# Interface chemistry of a minibinder for a Knr4/Smi1-like domain

This site posed a problem of mixed chemistry. Exposed aromatic and aliphatic side chains lay among charged groups and loops, so a binder had to cover a nonpolar surface without stranding its polar neighbours away from water. The target was a Knr4/Smi1-like domain-containing protein from Luteolibacter pohnpeiensis, and the binder was a 94-residue helical miniprotein. All structures and binding calls were computed, and none was measured.

Target sequence: MEPFGVYFRFDDRERFLAARRAFERIKTCKESGDWPDDDGGWREFFDQQALDHFWWPTSSELEDFKKLYFTIPVDERHKDPRLQHPWDFMSMFEAFKDGDYGLEDFDEDGEGTGCLIFDPHGHPYGGTGCMRAFIEAFDMEITGVND

Starting binder sequence: MLSFEELEKDIRILKFLLKEAFKEEKKSDGGSDEPEKEFREELYADVKALKEIVRPVIRAYEGDDEGPEDADIYEEIFEKLEILESLLKKFEEQ

Each design was made from, and compared with, the reference: the best design up to that point, initially the starting binder. Mutations always refer to the binder.

## The aromatic face and its margins

Design 1 combined E8Y, R12T and L17M in helix 1. E8 had grazed target G126, R12 had rested on target W87 and S91, and L17 had lain against target F65, K66, Y69 and F70. With these mutations applied, binding was predicted to go down. Y8 made only glancing contacts, T12 kept W87 but lost S91, and M17 retained the leucine's partners. The shorter reach of threonine or the flexibility of methionine may have been costly, but their effects could not be separated.

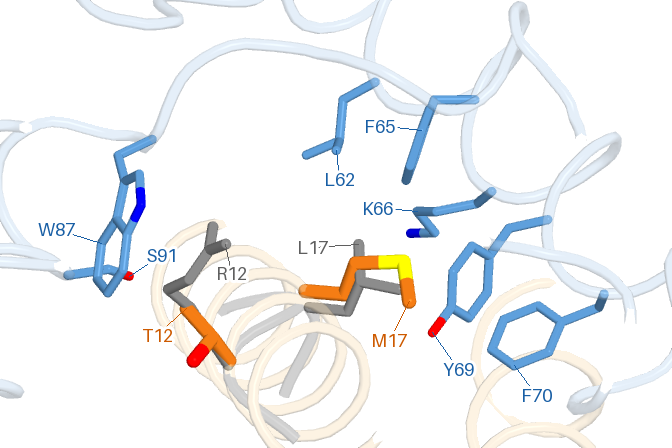
L17M and R12T near target F65, Y69, F70, W87 and S91, with old side chains in gray, new ones in orange and target residues in blue. These views use one predicted model apiece and draw its polar contacts as dashes; the text counts only contacts that most of the models share.

Design 2 carried F16M, F39M and E76Y, one in each helix. F16 had touched target W55 and D88, F39 target K66 and F70, and E76 target P124. The computed call was that binding stayed about flat. M16 shifted to target L62, M39 kept the same partners, and Y76 added target G126. Binder E6 and D10 also gained hydrogen bonds to target H78 while some packing elsewhere was lost, so gains and losses may have cancelled.

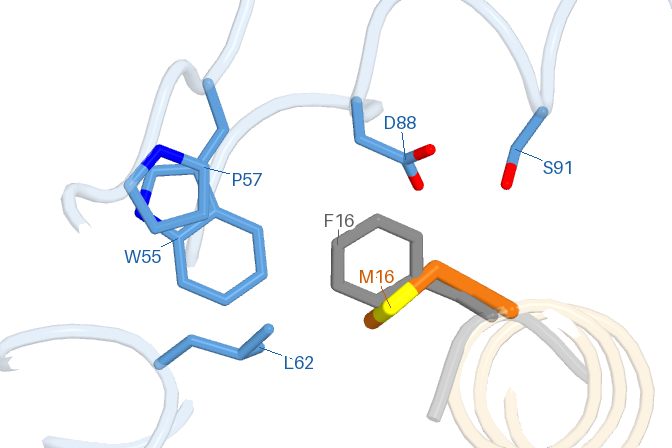
F16M with target W55, P57, L62, D88 and S91.

Design 3 introduced L2Y in the N-terminal loop and D46W in helix 2. L2 had contacted target D75 and H78, while D46 had packed against target F70 and V74 and formed a salt bridge with target R77. The model indicated a weaker interface. Y2 added a hydrogen bond to H78, and W46 lay against target Y69, V74 and R77 without the salt bridge. Binder I13 and L14 lost contacts with the target's aromatic face, suggesting that the bulky indole may have disturbed the seating of helix 1.

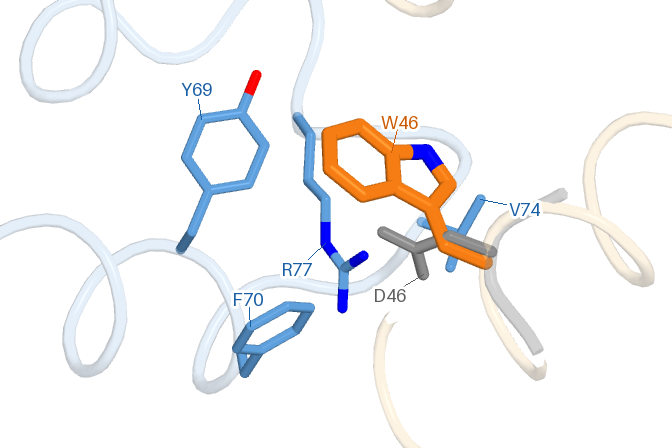
D46W with target Y69, F70, V74 and R77.

Design 4 paired L17F with D46S, replacing the leucine on target F65, K66, Y69 and F70 and the aspartate paired with target R77. This variant was predicted to be better able to bind the target. F17 kept all the leucine's partners and extended to target L62, while S46 hydrogen-bonded to R77. The phenyl ring plausibly covered the nonpolar patch more fully, and serine offered a polar contact with little bulk, although neither was tested alone. Both mutations were carried forward in the new reference.

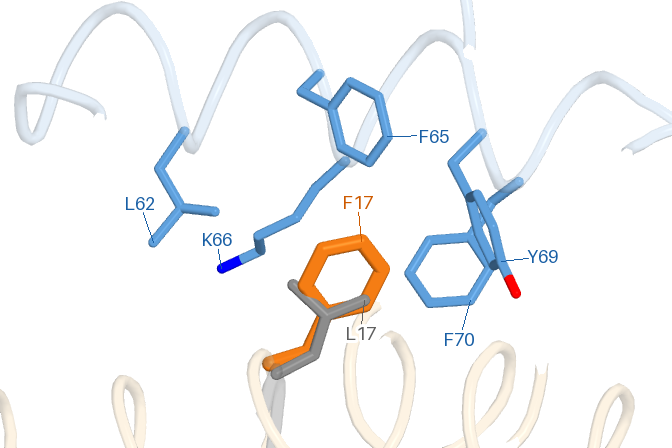
L17F with target L62, F65, K66, Y69 and F70.

Design 5 comprised F16M, S46E and E76D. In the reference, F16 touched target W55, P57, L62 and D88, S46 bonded to target R77, and E76 lay on target P124 with a hydrogen bond to the G126 backbone. Binding was expected to fall with these changes. E46 restored a salt bridge to R77, but M16 exchanged P57 for target F65, D76 lost the backbone bond, and binder F17 lost L62. Since F16M had appeared in a neutral design, it was not clearly responsible. The salt bridge was evidently not enough to offset the other changes.

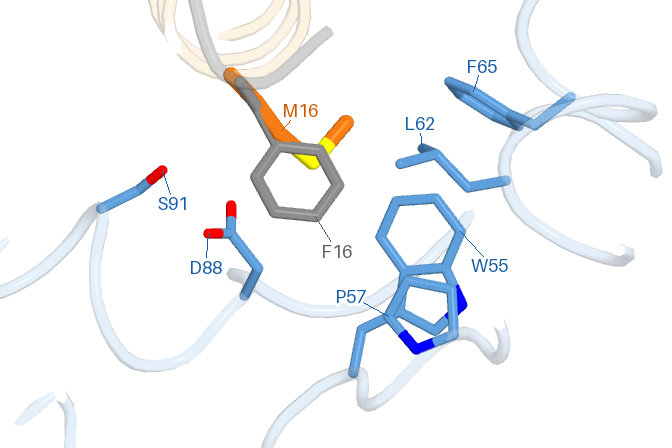
F16M with target W55, P57, L62, F65, D88 and S91.

## The polar rim

Design 6 contained K15G and K19N in helix 1 and E42Q in helix 2. K15 had formed salt bridges with target E94 and D98, K19 had paired with E94, and E42 had touched target F70. Here the prediction was that binding was down. Q42 stayed on F70, but neither G15 nor N19 held a stable contact. Removing positive charge opposite an acidic patch was the likely cause, and glycine may also have destabilized the helix.

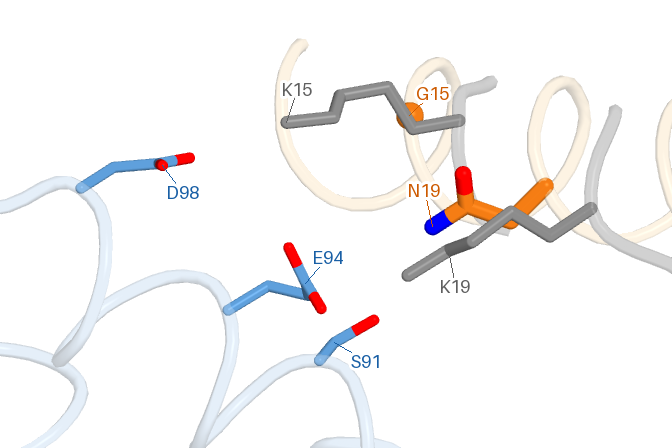
K15G and K19N with target S91, E94 and D98.

Design 7 joined D10V in helix 1 to D72P in helix 3. Both aspartates had been peripheral, D10 brushing target Y69, V74 and R77, and D72 target H123 and P124. The model predicted that the pair weakened the interface. V10 remained marginal and P72 had no lasting contact, while binder F16 lost target P57 and F17 lost target L62. Proline lacks a backbone amide hydrogen and restricts the chain, so it may have altered the binder's seating.

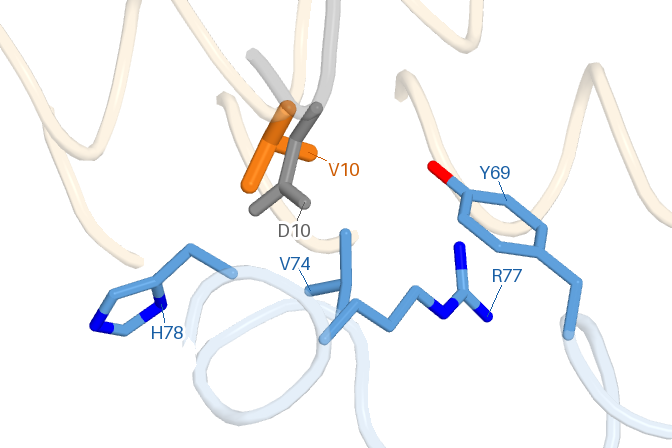
D10V with target Y69, V74, R77 and H78.

Design 8 brought together E8R, K19R and E42N. E8 had no persistent target contact, K19 paired with target E94, and E42 rested on target F70. The variant was computed to bind the target better. R19 formed salt bridges with target D88 and E94 and a hydrogen bond to target S91. R8 reached target G126, N42 kept F70, and binder I73 gained target H123. Arginine's broad guanidinium group can engage several acceptors at once, which offered a plausible explanation, though the greater net positive charge could also have helped. This design became the reference, with all three mutations retained.

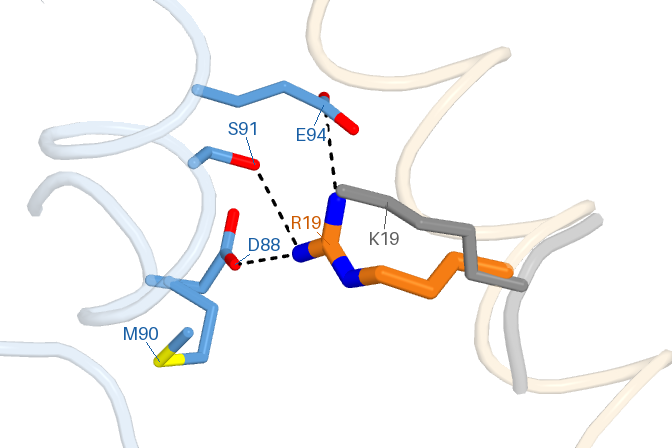
K19R with target D88, M90, S91 and E94.

## The target's H78 edge and H123–G126 loop

Design 9 carried L2V and Y44L. L2 had touched target H78, whereas Y44 in helix 2 had no regular partner on the target. With both applied, predicted binding stayed about level. V2 contacted target D75 and H78, and L44 remained out of contact. Binder I53 picked up target V74 and D75 without evident benefit. The result was consistent with conservative exchange at an edge and substitution outside the interface.

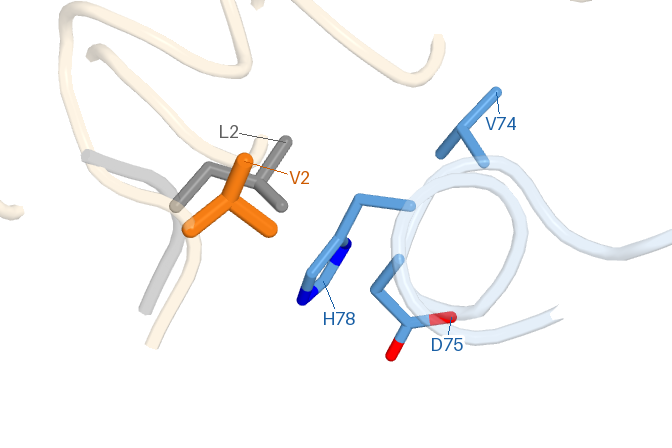
L2V with target V74, D75 and H78.

Design 10 combined L2H, E24Y and L43F. L2 had lain on target H78, E24 in helix 1 had skimmed target S59, and L43 in helix 2 had packed against target F70. The modelled call was essentially unchanged binding. H2 hydrogen-bonded to the target V74 backbone and Y24 to S59, while F43 only grazed F70. Hydrogen bonds at exposed edges compete with water, which may explain why they brought no net gain.

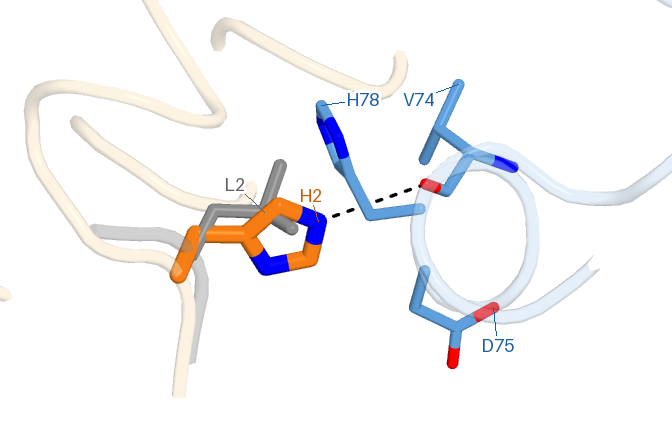
L2H with target V74, D75 and H78.

Design 11 introduced L43I and E76Y, at residues that had touched target F70 and P124, respectively. According to the model, the interface was left about as strong. Both replacements kept those partners, and binder F4 and L14 gained contacts with P124 and F70, respectively. Isoleucine presumably supplied much the same nonpolar surface as leucine.

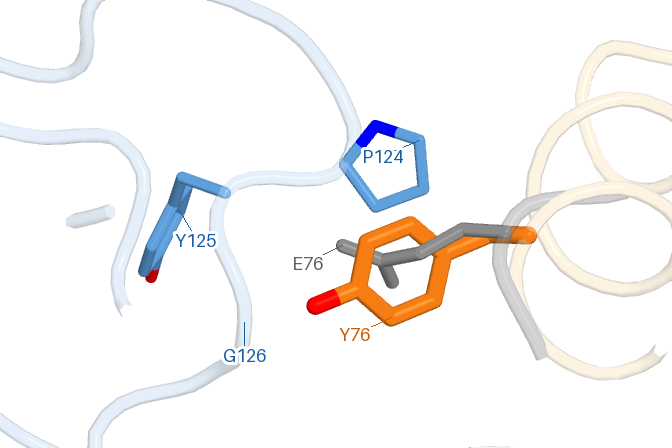
E76Y with target P124, Y125 and G126.

Design 12 comprised L2V, E76Y and E82D. L2 had contacted target H78 and E76 target P124, while E82 in helix 3 had no stable target contact. This variant was predicted to be less able to bind. V2 moved to target D75, Y76 touched P124 and G126, D82 stayed out of contact, and binder I73 lost target H123. L2V and E76Y had each appeared in neutral designs, so their combination or aspartate's lower helix propensity may have mattered. The contacts did not settle the cause.

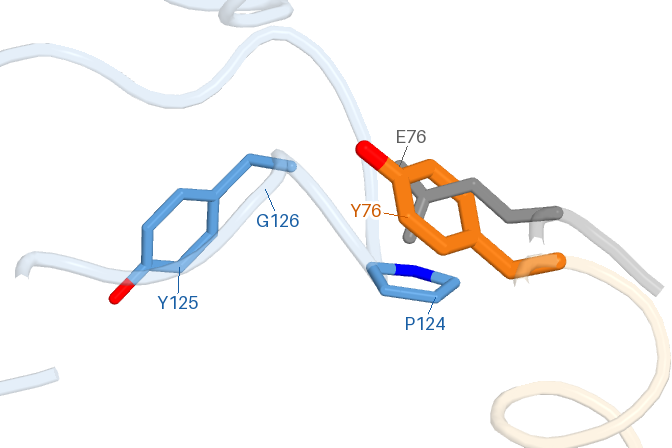
E76Y with target P124, Y125 and G126.

Design 13 applied D10V and D72P to the current reference. D10 lightly touched target Y69 and V74, but D72 now packed against target H123 and P124 and hydrogen-bonded to H123. Binding was predicted to drop sharply. V10 was again marginal, and P72 kept only packing against H123. As in design 7, binder F16 lost target P57 and F17 lost target L62. The penalty may have been larger because D72 now had a hydrogen bond to lose, although the two mutations were never separated.

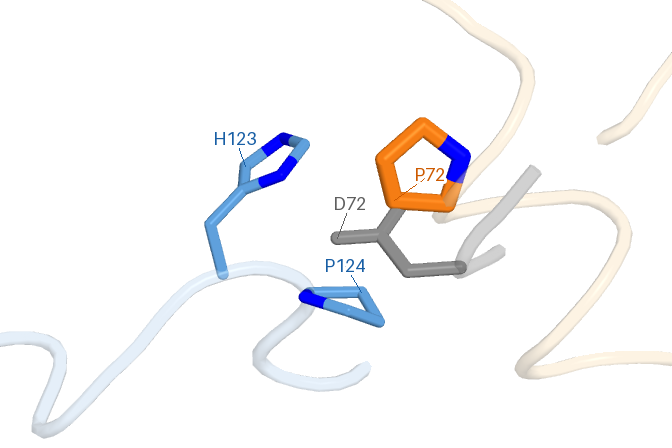
D72P with target H123 and P124.

Design 14 made the conservative mutations E6Q, D72E and E76D. E6 in helix 1 had touched target H78, D72 had engaged target H123 and P124, and E76 had rested on P124. The computed verdict was roughly flat binding. Q6 and D76 kept their partners, E72 packed against H123 without the hydrogen bond, and binder D10 gained one to target Y69. The bond to H123 thus appeared dispensable, making its loss an incomplete explanation for design 13.

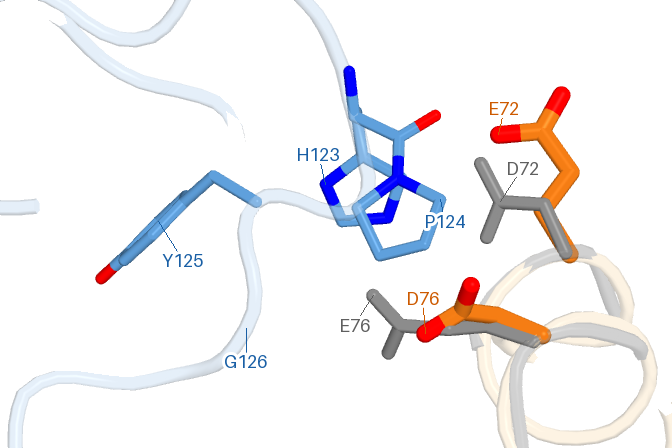
D72E and E76D with target H123, P124, Y125 and G126.

## The surfaces around target F70 and P124

Design 15 contained R8V, F39R and L43Y. R8 had lain on target G126, F39 on target K66 and F70, and L43 on F70. The model predicted a much weaker interface. None of the replacements held a stable contact, and binder S46 and A49 lost target R77 and V74, respectively. Helix 2 appeared to have loosened, perhaps because R39 put positive charge near K66 in place of a nonpolar ring. The other mutations could have contributed.

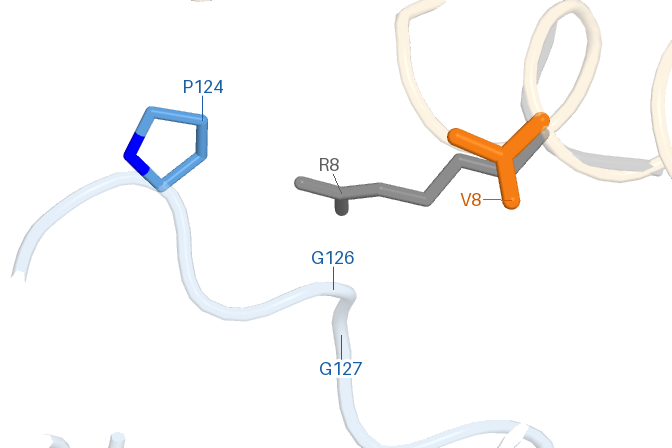
R8V with target P124, G126 and G127.

Design 16 paired I73K with E76Y in helix 3, where I73 had touched target H123 and E76 target P124. The variant was expected to bind about as well as the reference. K73 only brushed P124, while Y76 covered P124 and target G126. Either the tyrosine compensated, or the isoleucine's contact had contributed little.

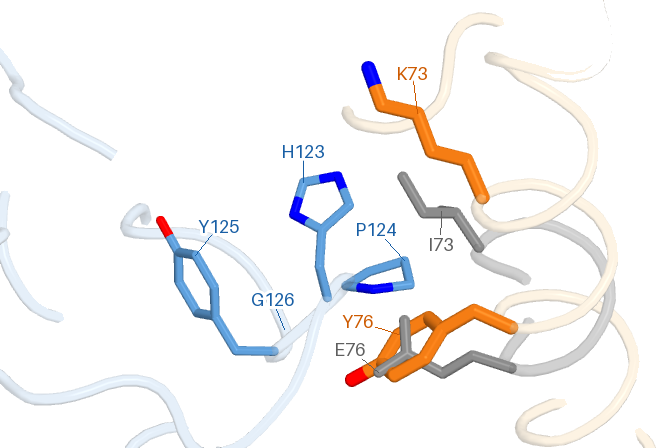
E76Y and I73K with target H123, P124, Y125 and G126.

Design 17 combined L14W, F17H and N42V. L14 in helix 1 had grazed target Y69 and F70, F17 had covered target L62, F65, K66, Y69 and F70, and N42 had touched F70. With these mutations, predicted binding fell steeply. No reliable bound arrangement was obtained, so new contacts could not be assigned. A polar imidazole on the nonpolar patch and crowding by tryptophan were both plausible causes.

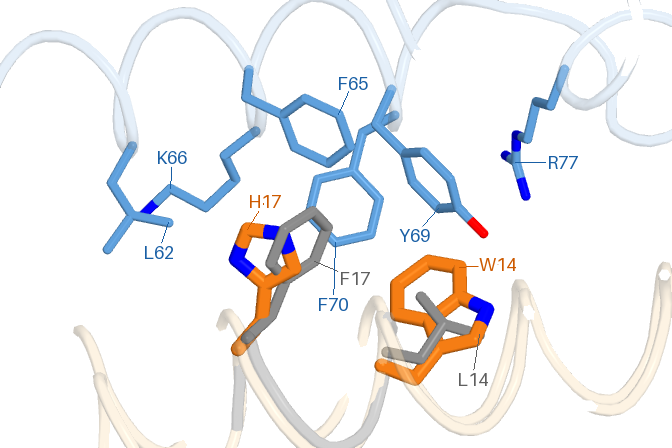
F17H and L14W with target L62, F65, K66, Y69, F70 and R77.

## The interface as a whole

Design 8 remained the best overall, carrying E8R, L17F, K19R, E42N and D46S. It was predicted to bind far better than the starting binder, and its interface was modelled with confidence.

Final binder sequence: MLSFEELRKDIRILKFFLREAFKEEKKSDGGSDEPEKEFRENLYASVKALKEIVRPVIRAYEGDDEGPEDADIYEEIFEKLEILESLLKKFEEQ

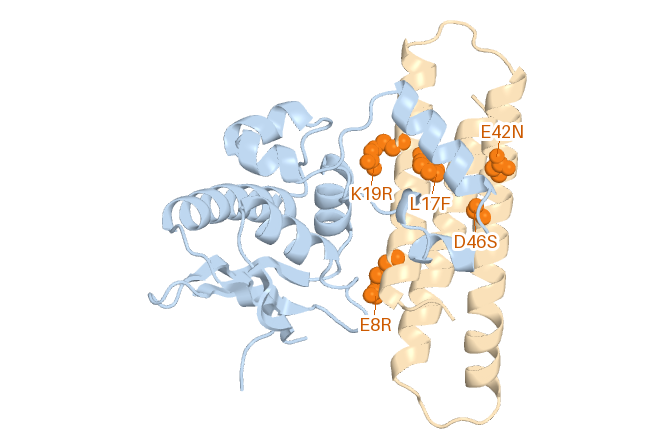
The final complex, with the target in pale blue, the binder in pale orange and side chains that differ from the start as orange spheres.

The predictions favored a nonpolar centre with cationic support, although every design changed several residues and individual assignments remained inferences. Binder F17 covered the target's L62, F65, K66, Y69 and F70 patch, flanked by F16 near target W55 and by nonpolar residues at binder positions 39 and 43 on target F70. Long basic side chains at binder positions 15 and 19 suited target D88, E94 and D98, with arginine present at 19 and 8 in the best design. A small polar residue at binder position 46 suited target R77. Binder positions 2, 73 and 76 accepted varied chemistry without net gain.

The predictions disfavored designs that put polar or charged groups at binder positions 17 or 39, placed tryptophan at 14 or 46, removed the basic residues at 15 and 19, or combined valine at 10 with proline at 72.